# A minibinder against a sugar phosphate isomerase/epimerase

A tryptophan sits in a loop of our target, sharing its site with glutamates, arginines and a few greasy side chains. The protein is a sugar phosphate isomerase/epimerase from Caldilineaceae, and its partner today is a 69-residue minibinder.

Here is the target: MKLGCFQSNRGLRQLAFGEFVAQAKALGYEAIDAPPNNGEAVALCRQQGLTVHATSALVPPDLSRDSARQEEIVNQVKAAIDAAAASGVGVITHLIGRDPALNGDDNIALFKEVYTPIAAHAEAQGVRLAFENWPRNGTMLAITPELWGAMFNAVPSPALGLCYDPSHLYWLGIDYIQPIRDFGERIYHAHAKDTEILAAGRDQFGIYGRQLSSTSPANWWRYRLPGYGAIDWARYLDTLYQVGYDGVLSVEHEDPVWDATPELAFRGLKLARQFLLPFLA

And here is the starting binder: MSDSELDEEIEEELKLARQNLKSTGNKDPSKEEIAMLFASWFLKYGASSGNTDLSYEELKDKGLELLNR

Predicted starting complex, target first:
Amino acid sequence: MKLGCFQSNRGLRQLAFGEFVAQAKALGYEAIDAPPNNGEAVALCRQQGLTVHATSALVPPDLSRDSARQEEIVNQVKAAIDAAAASGVGVITHLIGRDPALNGDDNIALFKEVYTPIAAHAEAQGVRLAFENWPRNGTMLAITPELWGAMFNAVPSPALGLCYDPSHLYWLGIDYIQPIRDFGERIYHAHAKDTEILAAGRDQFGIYGRQLSSTSPANWWRYRLPGYGAIDWARYLDTLYQVGYDGVLSVEHEDPVWDATPELAFRGLKLARQFLLPFLA
Amino acid sequence: MSDSELDEEIEEELKLARQNLKSTGNKDPSKEEIAMLFASWFLKYGASSGNTDLSYEELKDKGLELLNR
């Protein structure tokens, strides 16, 4: 596995892209998730000797029964597939929003309708779509292993797979280990992000406690850099290795302790690399 | 979060999106291109994104609104 990162927080995004890439390389990162639809960003990474295995998240419009919306999704995702193929990038990290007016089965039927032609195009271009299991308060589709199974049964193309992120499964209370064994052939990209349980907030307010302002995010959980949360990284990475995952482990830095400035953000990336190195085969 | 605090965050994120497009070869990005990059970033990585239910399209439209001021 190669260690990667990308501009996943405001501290990192304050740098021009080429400066971010140069500093990530200086820390010892081997890969960058370049923005989708951006061949120039891919070229900048490769000019510095870094791998671009996958893009960062492509975000098309949410699923809908509206045929104009469906055509828009098809056109945007096919264009991203073409851009990835032209740049020699084999994987697009993909976010997929559900239609909130429809139940789970009807959303799977919409997914089949919209993504059948997309999957055929991805196969023809030699590009894979890696759906990230990001829940966004229940508004995304690919949230749970049961939903992944339904999606892949509806559209059985090998072009469709996962960007695996254990941090989301952890706070949802879902086993983040067994799904690696169940879906190992479909894991095309992986995020390194941890989850911290905020015991004081959870013990006082539970999981449905009042929201505080954005300047006081005292929720019952938060995302952290690898090693600062509750994920068993040795077990997680060993399980990825056992299913034959040989892709990029991309650090998704969303740690609010380490993101206020570029200097703190890169210090956070340095610490994450130091923590992860012993587990990388 | 107040509406003015959200607008300030979005304005800062729009500036960062413009800088990124310029640094990756688009020397004169359109407002549409800036708003699209901002919306994809903010949806997942915006500091207050978890406190809003705005869709990608609503974020893009909000970004365009602020760019037109």

Every structure and outcome was computed rather than measured, with each effect judged from a modelled interface. A script chose mutations in the binder, and each variant was built on and compared with the best design so far, the incumbent.

## Helix 1 and the edges of the site

We began with L16E/S23L/Y45R. The binder's L16 had rested on the target's R13 and Q14, S23 on its A16 and F17, and Y45 on its F6, S8, E252 and E254. Once these mutations were made, the predicted grip was far looser. No reliable bound arrangement emerged, so the blame could not be divided.

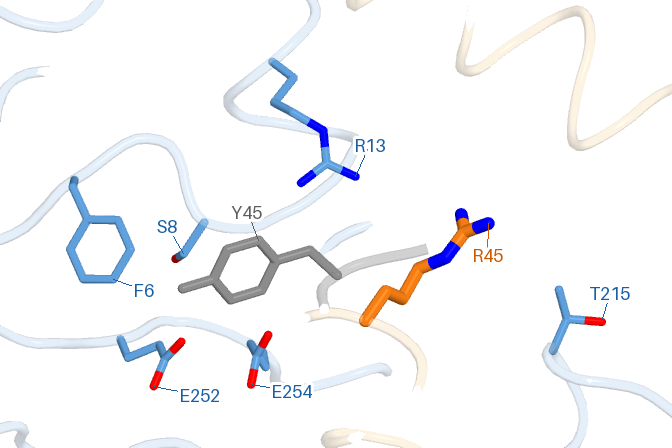
Y45R near the target's F6, S8, E252 and E254, with the old side chain gray, the new one orange and target residues blue. Each close-up shows one of several predicted models, with close polar atoms joined by dashes; some don't hold up in repeat predictions, and the text doesn't count them.

W41F shrank a helix 2 residue that lay against the target's R13. The modelled association was about as strong as the incumbent's. Phenylalanine kept that contact, suggesting that the larger ring was dispensable.

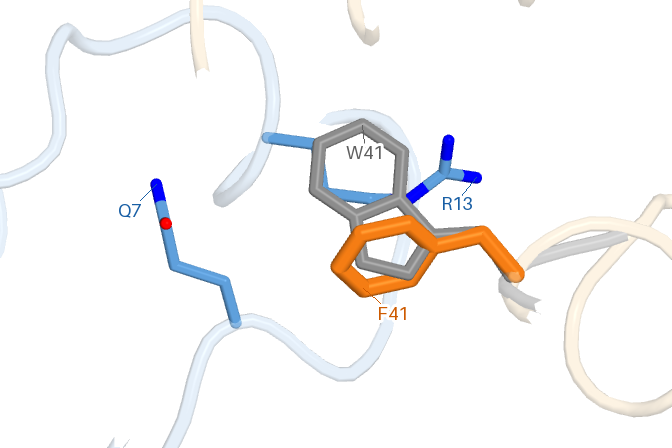
W41F beside the target's Q7 and R13.

Next came M1S/S23P/N51Q. The binder's M1 had no lasting contact, N51 grazed the target's Q211 and S213, and S23 hydrogen-bonded to the backbone of its F17. With these mutations, the binder was predicted to hold far less firmly. The model found no convincing placement. Proline lacks serine's hydroxyl and disrupts helices, making it a suspect, though it was not tested alone.

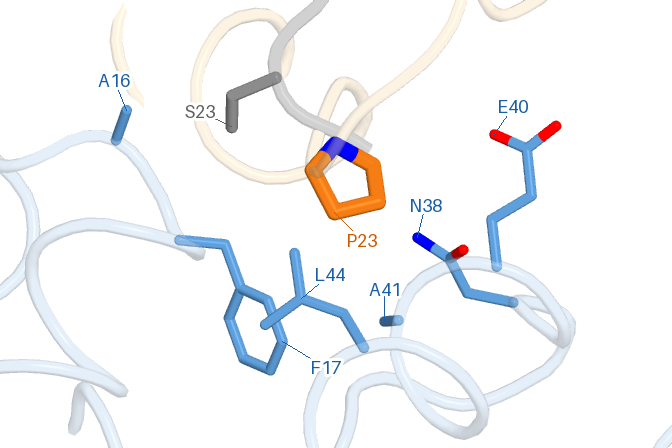
S23P among the target's A16, F17, N38 and A41.

E12K reversed a charge that only brushed the target's R10. The binder was expected to bind much as before. The lysine made no persistent contact, and although hydrogen bonds appeared elsewhere, they brought no clear gain.

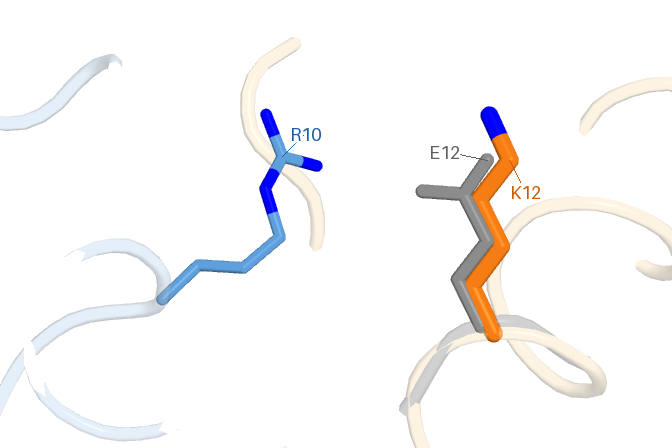
E12K near the target's R10.

E57K reversed a charge on helix 3, where the glutamate lay against the target's P61 and close to its similarly charged D62. Against the incumbent, the prediction came out worse. The lysine left P61 and only skimmed the target's R69. Losing that packing, or approaching another positive charge, may have outweighed any relief from repulsion.

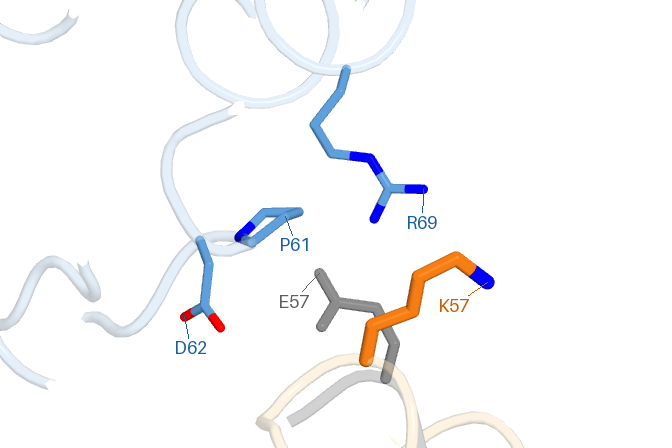
E57K with the target's P61, D62 and R69.

S23E changed only the serine that touched the target's A16 and bonded to its F17 backbone. The computed verdict was greatly reduced binding. Glutamate still reached A16, but the hydrogen bond was gone. This spot probably needs a small hydroxyl-bearing side chain, which would also fit the leucine and proline results.

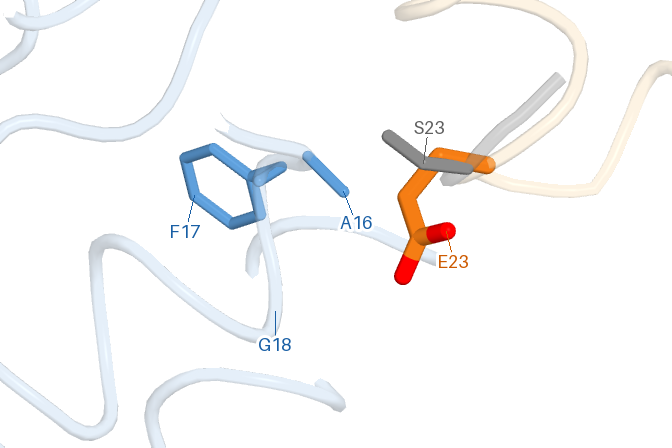
S23E beside the target's A16, F17 and G18.

## Helix 2 and its neighbors

In N20Q/L43F/L64K, the binder's N20 had hydrogen-bonded to the target's Q7, L43 had nestled against its V59, W134 and R136, and L64 had no regular partner. Once the mutations were in, the predicted grip was tighter, and this became the incumbent. F43 kept leucine's partners, reached the target's M140, and bonded through its own backbone to R136. Q20 made only glancing contacts and K64 none that lasted. A ring filling the patch more fully is a plausible explanation, but the mutations came together.

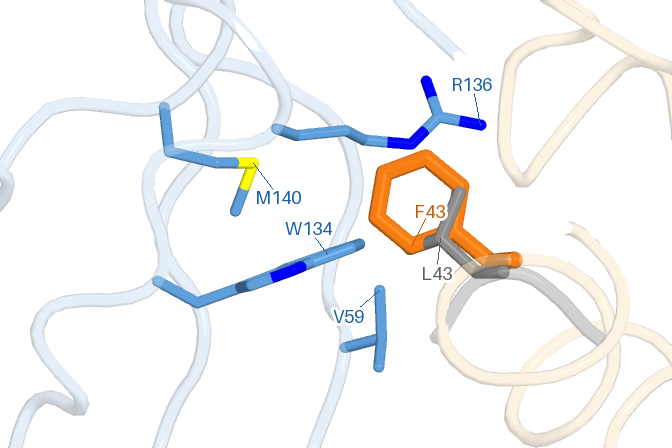
L43F among the target's V59, W134, R136 and M140.

E13D/F43M/Y45F altered the binder's salt bridges from E13 to the target's R10 and R13, the new F43 ring, and Y45, which hydrogen-bonded to the target's E252. The modelled association was weaker than the incumbent's. The shorter aspartate bridged only to R10, M43 kept the packing without the backbone bond, and F45 had no hydroxyl for E252. Any of these polar losses could have mattered.

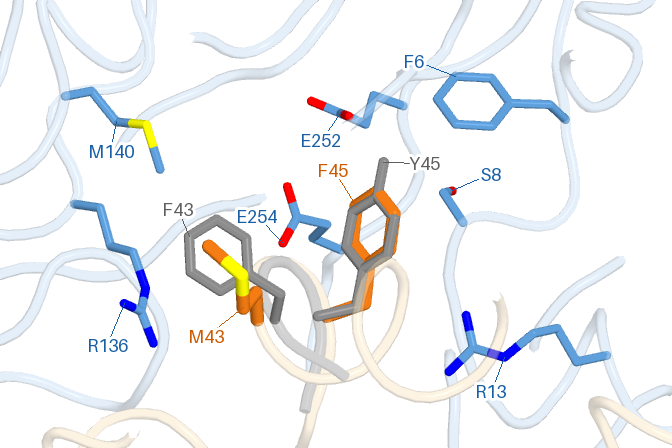
F43M and Y45F with the target's R136, M140, E252 and E254.

Then we had L16Y/K44M/Y45F. The binder's L16 leaned on the target's R10, R13 and Q14, K44 formed salt bridges with its E132 and E252, and Y45 also bonded to E252. With these mutations, the binder held less firmly in the prediction. Y16 lost R10, while M44 settled against the target's A57, V59 and L95. Neither M44 nor F45 could offer the glutamates a polar partner, a likely cost.

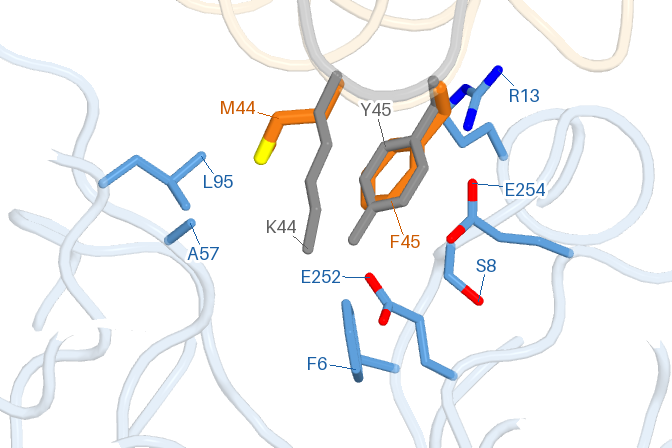
K44M and Y45F near the target's A57, L95, E252 and E254.

W41D put an acid in place of the ring lying on the target's R13. Binding was predicted to come about as readily as before, and the incumbent stayed. Aspartate still touched R13, without forming a salt bridge. Taken with W41F, this suggested a tolerant position.

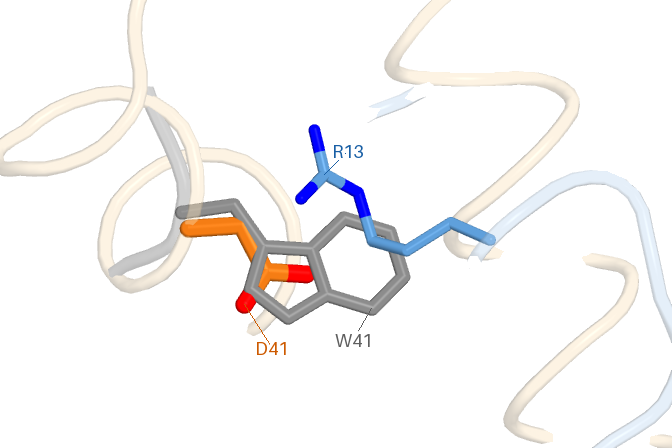
W41D beside the target's R13.

In A47E/L54A/Y56R, the binder's A47 had no consistent contact, L54 bonded through its backbone to the target's R136, and Y56 rested on its V59. Set against the incumbent, the computed result was worse. E47 found no partner, A54 kept the backbone bond, and R56 added hydrogen bonds to the target's Q76 and V59 backbone. Some packing by the binder's E13 and K44 disappeared, but the contacts did not clearly explain the decline.

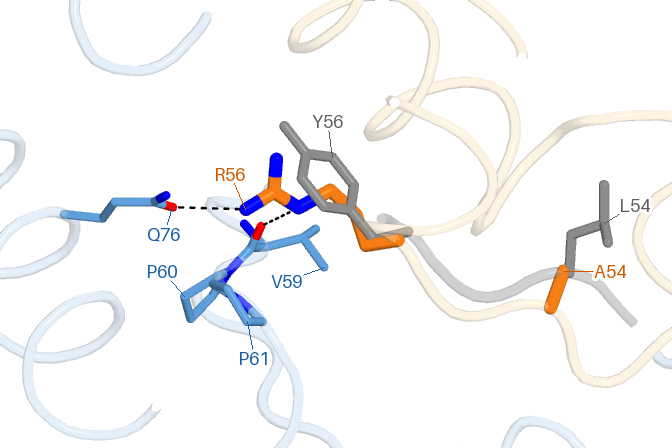
Y56R and L54A, shown with the target's V59, P60, P61 and Q76.

## The glutamate cluster

K44F replaced the lysine that ran along the target's L95 and W134 to pair with its E132 and E252, near its positively charged K193. The predicted verdict was sharply reduced binding. Phenylalanine kept the packing but lost the salt bridges, and the binder's F43 and Y45 lost their hydrogen bonds too. As K44M had hinted, grease apparently could not substitute for charge here.

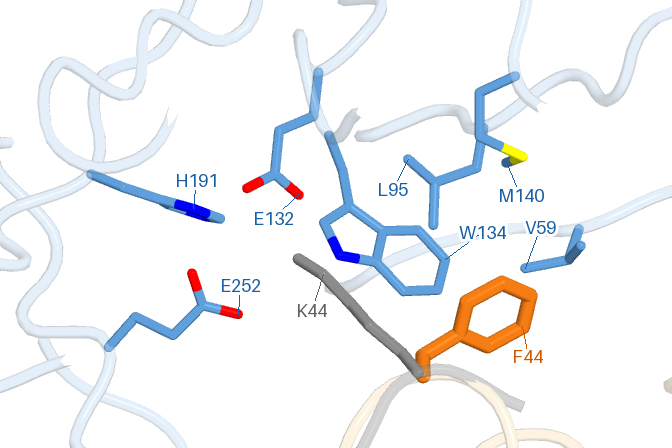
K44F among the target's L95, E132, W134 and E252.

S40V/Y45Q/G50A changed the binder's S40, which skimmed the target's V59, G50, which brushed its T215 to P217, and Y45, which lay against its S8, E252 and E254. Once these were made, the expected grip was much looser. V40 gained packing with V59 and A50 grazed the target's S214, but Q45 scarcely reached its R13 and E254. The loss of tyrosine's packing and E252 bond was the likeliest cause.

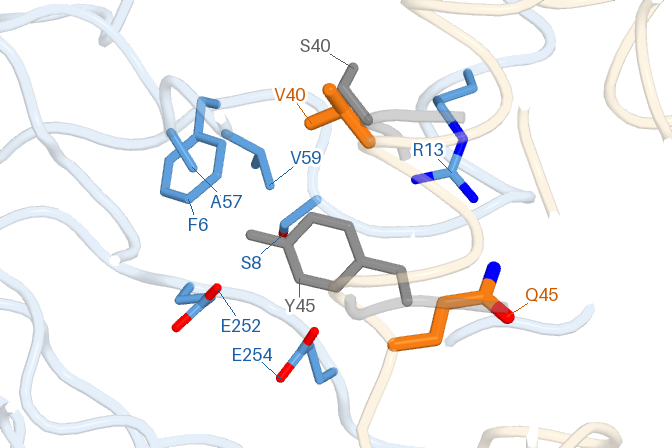
Y45Q and S40V near the target's S8, V59, E252 and E254.

F43W/Y45R/A47Q enlarged the binder's ring on the target's V59, W134, R136 and M140, replaced the tyrosine bonded to its E252, and extended the unengaged A47. The modelled association was far weaker. W43 traded V59 for the target's P60, and Q47 reached its N137 and W221. R45 only brushed W134 and E254, so a complementary charge did not guarantee a salt bridge. Losing the tyrosine may again have contributed.

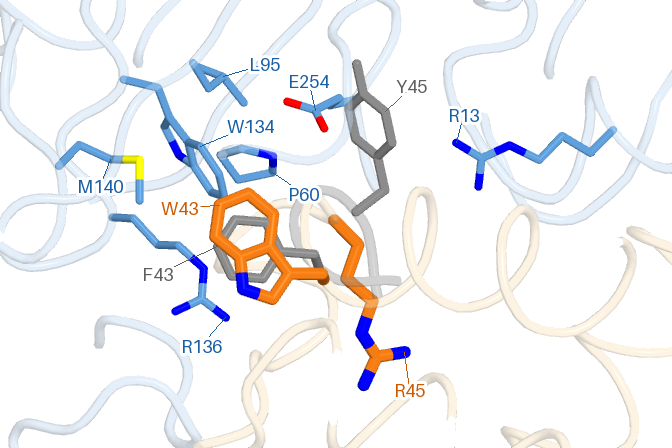
F43W and Y45R with the target's P60, W134, R136, M140 and E254.

## Around the target's W134

S48D changed a helix 2 serine that had no lasting contact with the target. With this mutation, the binder was predicted to hold more firmly, and it became the incumbent. Aspartate hydrogen-bonded to the target's W134 and fitted against W134, Y223 and E254. A carboxylate is a good acceptor for tryptophan's ring NH, and the new contacts apparently outweighed the nearby negative charge of E254.

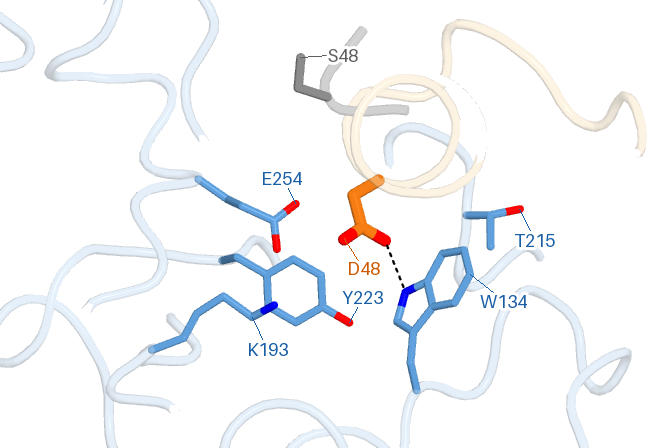
S48D near the target's W134, K193, Y223 and E254, with the old binder laid onto the new pose.

In E9K/F43M/D53S, the binder's E9 had formed a salt bridge with the target's R10, F43 had covered the patch from its V59 to M140, and D53 had grazed its R136. This variant was expected to bind far less readily. K9 and S53 had no dependable contacts, M43 lost M140 and the backbone bond, and the binder's D48 lost its bond to W134. The damage may well have been shared.

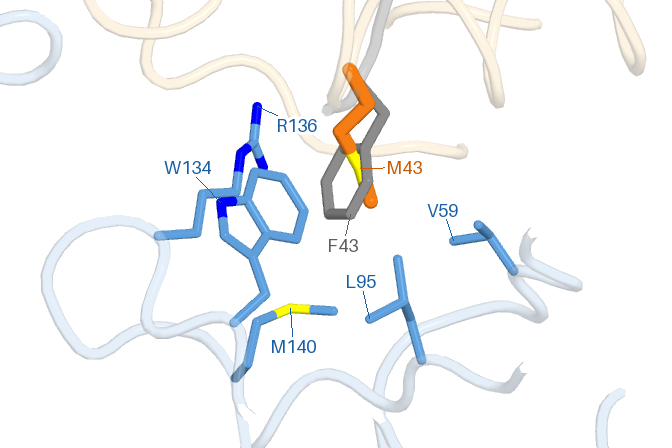
F43M among the target's V59, W134, R136 and M140.

L16I/F43L/D48S changed the binder's leucine on the target's R13 and Q14, its ring beside M140, and its aspartate bonded to W134. Compared with the incumbent, the prediction was worse. I16 kept only R13, L43 only W134 and R136, and S48 disengaged. Undoing S48D probably contributed, since that mutation had helped on its own.

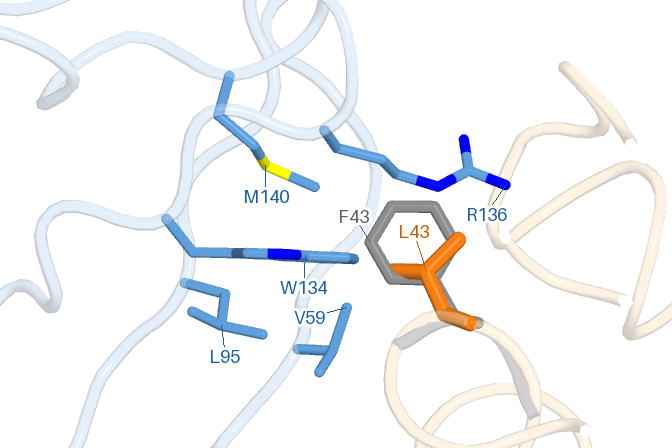
F43L with the target's V59, W134, R136 and M140.

## The whole interface

The best design carried N20Q/L43F/S48D/L64K. It was predicted to bind far better than the start, with a confidently modelled interface.

Its sequence was: MSDSELDEEIEEELKLARQQLKSTGNKDPSKEEIAMLFASWFFKYGADSGNTDLSYEELKDKGKELLNR

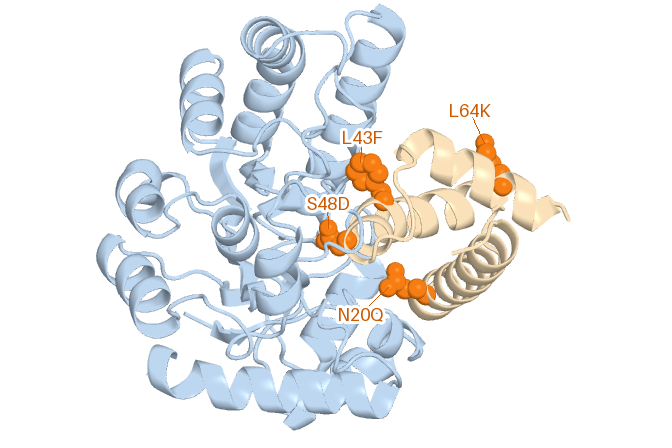
The final complex, with the target pale blue, the binder pale orange and side chains that differ from the start as orange spheres.

So what does this target want? On the binder's helix 2, the predictions favored lysine at 44 for the target's E132 and E252, and aspartate at 48 for its W134. They also favored phenylalanine at 43 against the target's V59, W134, R136 and M140, and tyrosine at 45 to pack and bond with its E252, although those positions were only ever changed alongside others.

On the binder's helix 1, they favored a small serine at 23 for the target's F17 backbone. More tentatively, they supported glutamates at 9 and 13 facing the target's arginines, and leucine at 16 against its R13 and Q14. Binder positions 12 and 41 tolerated the changes tried.

The predictions argued against a bulky residue at 23, a hydrophobic replacement at 44, lysine at 57, and giving up the tyrosine at 45. Throughout, choosing an opposite charge seemed to help little unless the side chain could actually reach its partner.